Side-chain substitutions in an antibody Fv against a BrnT family toxin

The surface this Fv covers on its target, a BrnT family toxin from Thiotrichales, consists of a loop, the strand that follows it, parts of neighbouring strands and the two ends of the chain. All structures and outcomes here are computed rather than measured, and real binding may differ.

Target sequence: MKFEWDEAKSLLNLEKHKVSFELAEYLFNDSMLVAIDNRVDYGEMRYIAYSMYDGSLFNIVYTKRSGNIRIISMRKANEREKTKYQAAIKRY

Starting Fv: VH: QVQLVQSGAEVKKPGASVKVSCKASGYTFTSRGIHWVRQAPGQGLEWMGYIDPKNGEAKYNEKFRGKATMTSDTSASTAYMELSSLRSDDTAVYYCARRDLAYFAILYWGQGTTVTVSS VL: DIVMTQSPSTLSASVGDRVTITCKASQDIYTFLAWYQQKPGKAPKLLISDATTLHSGVPSRFSGSGSGTEFTLTISSLQPDDFATYFCQQGFLPPYTFGQGTKLEIK

Folding the sequences together gives this model.
Amino acid sequence: MKFEWDEAKSLLNLEKHKVSFELAEYLFNDSMLVAIDNRVDYGEMRYIAYSMYDGSLFNIVYTKRSGNIRIISMRKANEREKTKYQAAIKRY
Amino acid sequence: QVQLVQSGAEVKKPGASVKVSCKASGYTFTSRGIHWVRQAPGQGLEWMGYIDPKNGEAKYNEKFRGKATMTSDTSASTAYMELSSLRSDDTAVYYCARRDLAYFAILYWGQGTTVTVSS
Amino acid sequence: DIVMTQSPSTLSASVGDRVTITCKASQDIYTFLAWYQQKPGKAPKLLISDATTLHSGVPSRFSGSGSGTEFTLTISSLQPDDFATYFCQQGFLPPYTFGQGTKLEIK
């Protein structure tokens, strides 16, 4: 299984959010919770995930392509997202 | 190549405890959690929980909270599961396992440890 | 907890048959569904992940389909090596529950 992305988008994401898409292999870990993005691009389902890494919660948007994971965006989660995430994992 | 090698079969009396080990190799031990799965004789599979070796935190299926204790020793690349106050219905094969989050599934399984509880 | 219900519990079939095993989830798990094969005395083996993705080294006669709450494992032409017990598992939310299993027996 491999991660892939558009390099130009990775550079824009790094500039905008200070997060490199190269972090993907660390963000896909056992703390990850996934949801489906309700807005569907033609022919492709988008996923929104939240994962803890190095003490911070991250928001990852990705798609799946033939067993690969294609990264769309990556950023640190805001406080509202952190609260929702903590509520979701508390029952375990 | 990832390998999970478990300790040998155990025969115990009711009321005793047992500690099953799972030695991991072929990857960075702290990079992934070690999951535990139970299979009673002739029965299906039950996910029990996992230990995160990076921070030592365990998460449990509520069914096994208080029965199972999951720990790890990073210096030995080994995870442990202890079952307390054993009863005959704890007789089962116990597997350690590692999820592969690229697959969102269990890809690597230990060989299983049979725990038999009989009077 | 997400309940995974498999059907049938036991399936008798002959070599060469096409067989289908169904797995239903008690809530939407999108595509986070895996299929495992288990032979007596051995650990389960991953066949299919993400509902449809065939794991490396698994024969192409195995296929998976479905999304949401209903999923299917199909073996297109049954071989002697395929007589085993099959389990589905959801990988969406802990506890990562399994179906109760389907025992595929030779007729």

Binder residues are marked HC (heavy chain) or LC (light chain), with sequential numbering along each chain. Each round is compared with the parent sequence, the best design up to that point.

In the first round, HC R32H is expected to leave binding about as it is. The CDR-H1 arginine only grazes target E25, F28 and D30, and histidine keeps a marginal contact with D30. Such light contacts probably leave little to lose. The parent sequence stays.

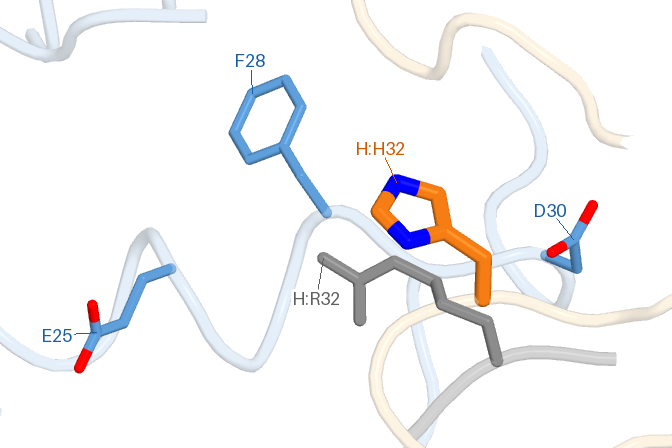
HC R32H beside target E25, F28 and D30, with the old side chain gray, the new one orange and target residues blue. These views use one predicted model apiece and draw its polar contacts as dashes; only those that persist from model to model count as bonds in the text.

The HC G33A variant is predicted to bind much like the parent sequence. This CDR-H1 position hydrogen-bonds to target D30 through its backbone. Alanine preserves the bond and also rests against D30, but to no evident benefit, so glycine remains.

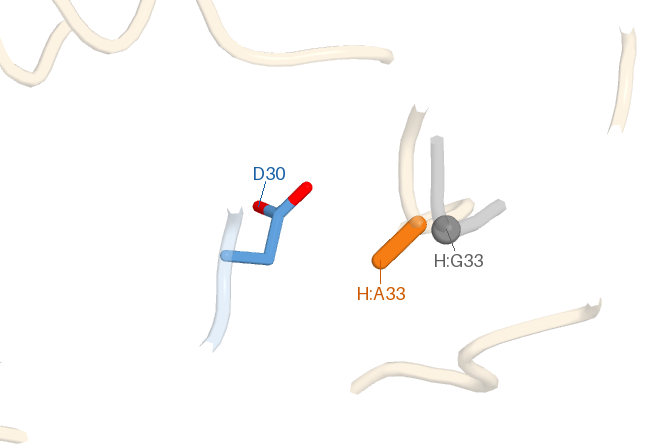
HC G33A beside target D30.

Carrying HC H35L, the binder underperforms the parent sequence in modelled binding. The CDR-H1 histidine hydrogen-bonds to target D30, and with leucine the Fv cannot be placed reliably on the target. Leucine's side chain cannot form that bond, which may leave a carboxylate short of a partner. Histidine is kept.

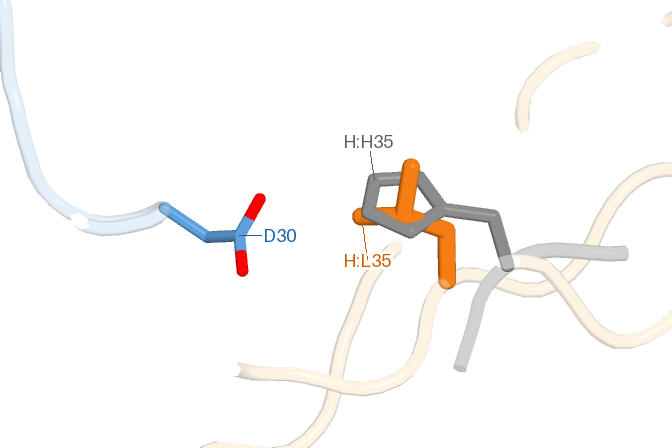
HC H35L beside target D30.

Once LC F92Y is introduced, the predicted interaction persists essentially unaltered. Phenylalanine in CDR-L3 lies against target V34, whereas tyrosine only brushes it. The looser contact appears to matter little, and the substitution is not adopted.

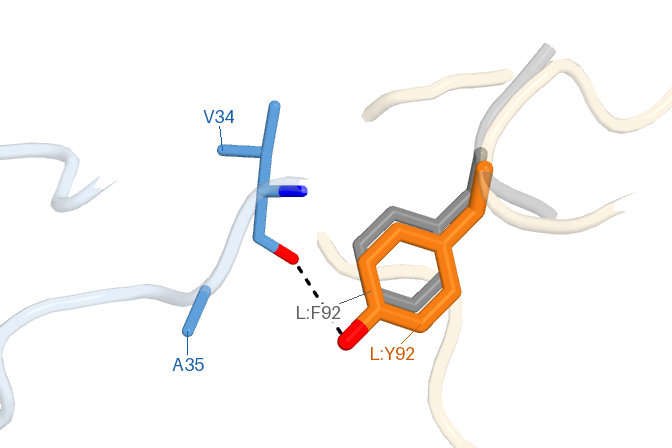
LC F92Y beside target V34 and A35.

Within CDR-L3, LC P95F scarcely alters the computed affinity. Proline sits against target Y92, which phenylalanine hardly reaches. LC P94 also loses its backbone hydrogen bond to that tyrosine, while LC L93 gains contact with it, perhaps in compensation. Proline stays.

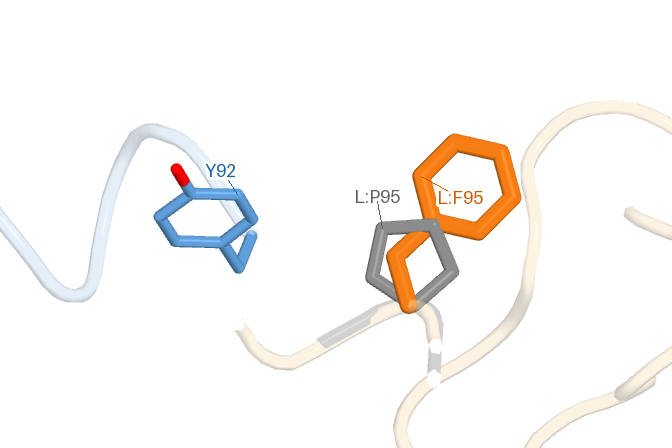
LC P95F beside target Y92.

HC G33K is expected to weaken binding greatly. Glycine's backbone bonds to target D30, but lysine yields no dependable model of the complex. A positive charge might seem a good match for aspartate, yet a site that accepts alanine may have no room for so long a side chain. Glycine is retained.

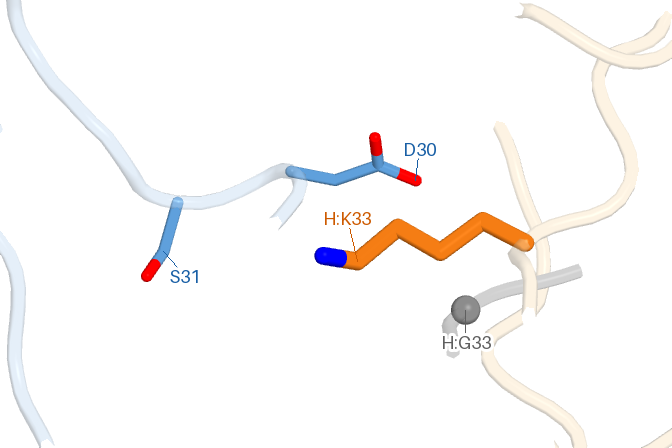
HC G33K beside target D30 and S31.

The LC T31N variant is a stronger predicted binder than the parent sequence. Threonine in CDR-L1 only skims target Y47. Asparagine instead settles against target M45, and the adjacent LC F32 gains contact with target I36. Closer packing over this hydrophobic patch is the likely benefit, and the variant becomes the parent sequence.

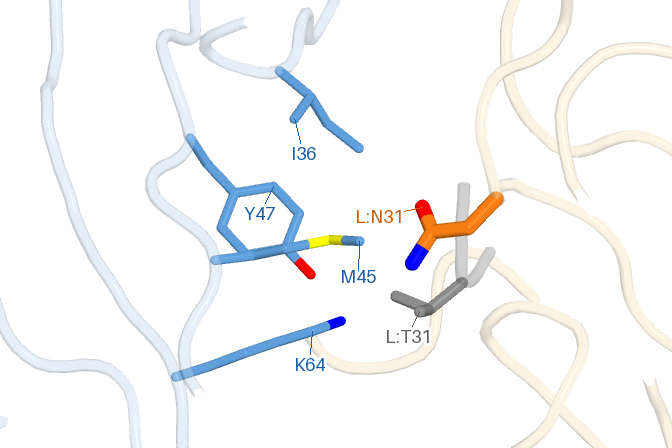
LC T31N beside target I36, M45, Y47 and K64.

With HC G33H, the binder falls far short of the parent sequence in modelled binding. The arrangement in which glycine bonds to target D30 gives way to an uncertain placement. A ring fares as poorly as a flexible chain, again suggesting crowding, and the substitution is dropped.

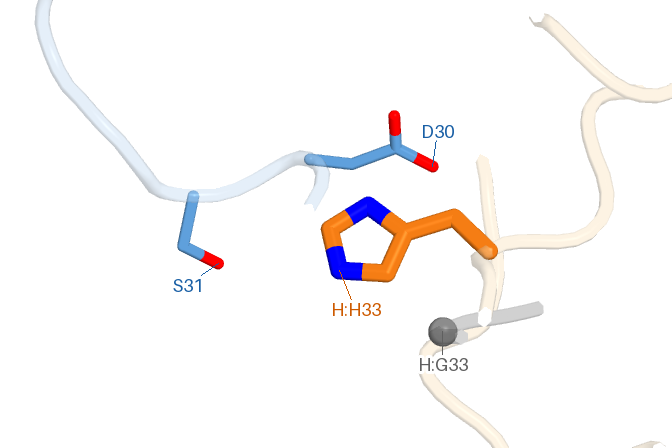
HC G33H beside target D30 and S31.

Once LC N31L is introduced, the predicted interaction strengthens. Leucine keeps asparagine's contact with target M45 and reaches target I36 as well. Both are nonpolar, so a branched hydrocarbon plausibly suits them better than an amide of similar size, which is costly to remove from water. LC L31 is carried forward.

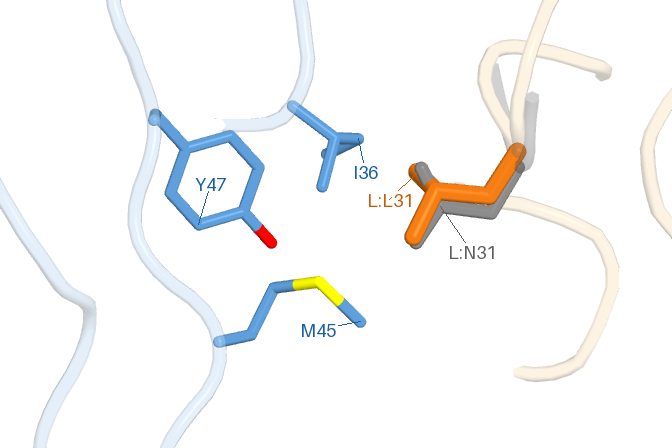
LC N31L beside target I36, M45 and Y47.

Within CDR-L3, LC P95W sharply decreases the computed affinity. Tryptophan keeps proline's contact with target Y92 and adds target R91. Elsewhere, HC R99 gains packing and a salt bridge with target D30, and HC A102 meets target M1. However, HC R32 loses a hydrogen bond to the backbone of target F28, and LC L93 loses its packing against target L33. The bulky ring may shift the whole Fv, but these mixed changes do not explain so large a drop. Proline remains.

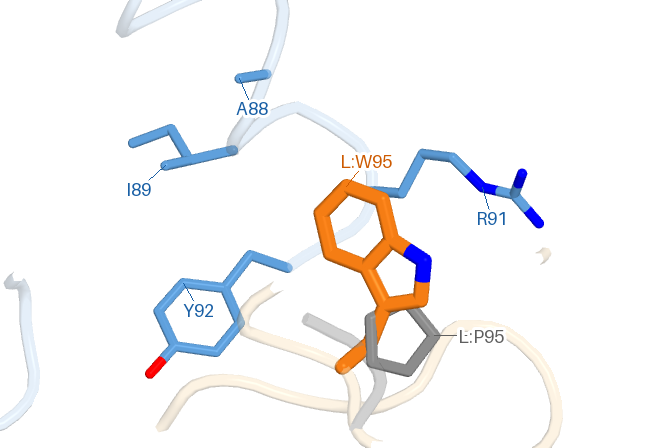
LC P95W beside target A88, I89, R91 and Y92.

HC G33E is expected to weaken binding severely. Glutamate brings a negative charge to where glycine bonds with target D30, and no reliable complex emerges. Repulsion may contribute, but lysine and histidine also fare badly while alanine is tolerated, so size is the simpler explanation. Glycine stays.

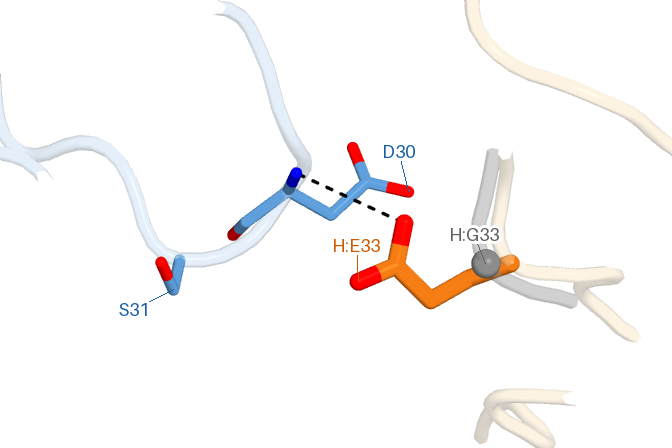
HC G33E beside target D30 and S31.

The HC A102E variant is predicted to bind more strongly than the parent sequence. Alanine in CDR-H3 makes a backbone hydrogen bond to target K64. Glutamate keeps it and also lies against that lysine. The added packing may account for the gain, since no salt bridge is seen despite the opposite charges. HC E102 joins the parent sequence.

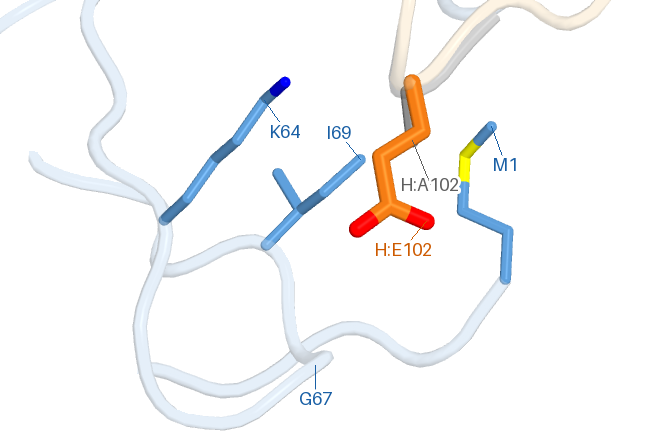
HC A102E beside target M1, K64, G67 and I69.

Carrying LC F32L, the binder underperforms the parent sequence in modelled binding. The CDR-L1 phenylalanine spans target V34, A35, I36 and Y47, whereas leucine holds only V34. LC L31 also loses target I36, and LC F92 loses target A35. The broad ring seems both to cover the patch and to support its neighbours, and it is kept.

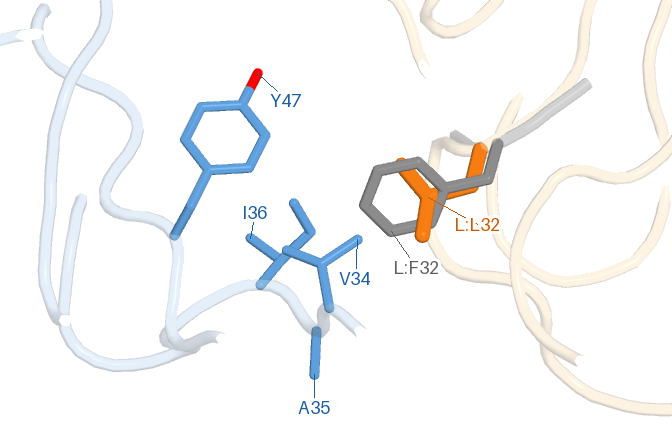
LC F32L beside target V34, A35, I36 and Y47.

Once HC E102R is introduced, the predicted interaction stays about as strong. Arginine retains the backbone bond to target K64 but trades packing against that lysine for target M1. Tolerance of a charge reversal suggests that reach matters more here than charge. Glutamate remains.

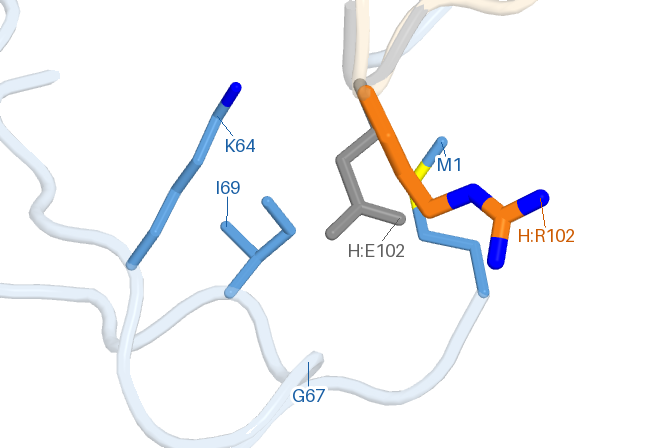
HC E102R beside target M1, K64, G67 and I69.

Within the current parent sequence, LC F92Y makes no appreciable difference to computed affinity. Both rings lie against target V34 and A35, so the hydroxyl again appears to add nothing. Phenylalanine is retained.

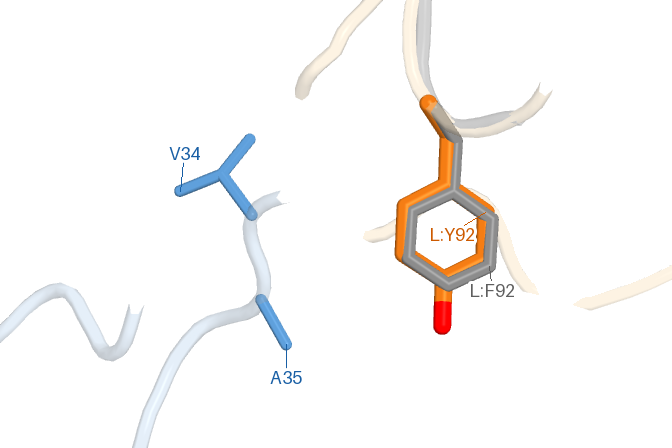
LC F92Y beside target V34 and A35.

The highest-ranked design in the series carries LC T31L, reached by way of asparagine, and HC A102E. It is predicted to bind far better than the starting Fv, and its interface is modelled with confidence.

Final Fv: VH: QVQLVQSGAEVKKPGASVKVSCKASGYTFTSRGIHWVRQAPGQGLEWMGYIDPKNGEAKYNEKFRGKATMTSDTSASTAYMELSSLRSDDTAVYYCARRDLEYFAILYWGQGTTVTVSS VL: DIVMTQSPSTLSASVGDRVTITCKASQDIYLFLAWYQQKPGKAPKLLISDATTLHSGVPSRFSGSGSGTEFTLTISSLQPDDFATYFCQQGFLPPYTFGQGTKLEIK

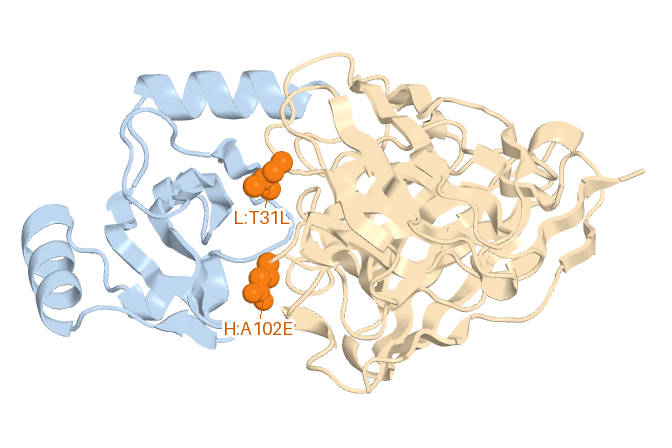
The whole final complex, with the target pale blue, the binder pale orange and the substituted side chains LC L31 and HC E102 as orange spheres.

The predictions favor a close polar fit around target D30, with hydrogen bonds from HC H35, HC Y50 and the backbone of HC G33, where glycine or alanine fits. Over the hydrophobic patch of target V34, A35, I36, M45 and Y47, they favor leucine at LC 31, phenylalanine at LC 32 and either phenylalanine or tyrosine at LC 92. Beside target K64, a long side chain of either charge serves at HC 102.

Other contacts were not varied, so their individual worth is unknown. These include the salt bridge from LC D50 to target K64, HC F104 against target M32 and V34, and HC W47, HC K59 and LC P94 around target Y92. The substitutions the predictions warn against are those that add bulk beyond alanine at HC 33, remove the hydrogen bond at HC 35, shrink LC 32 to leucine or place tryptophan at LC 95.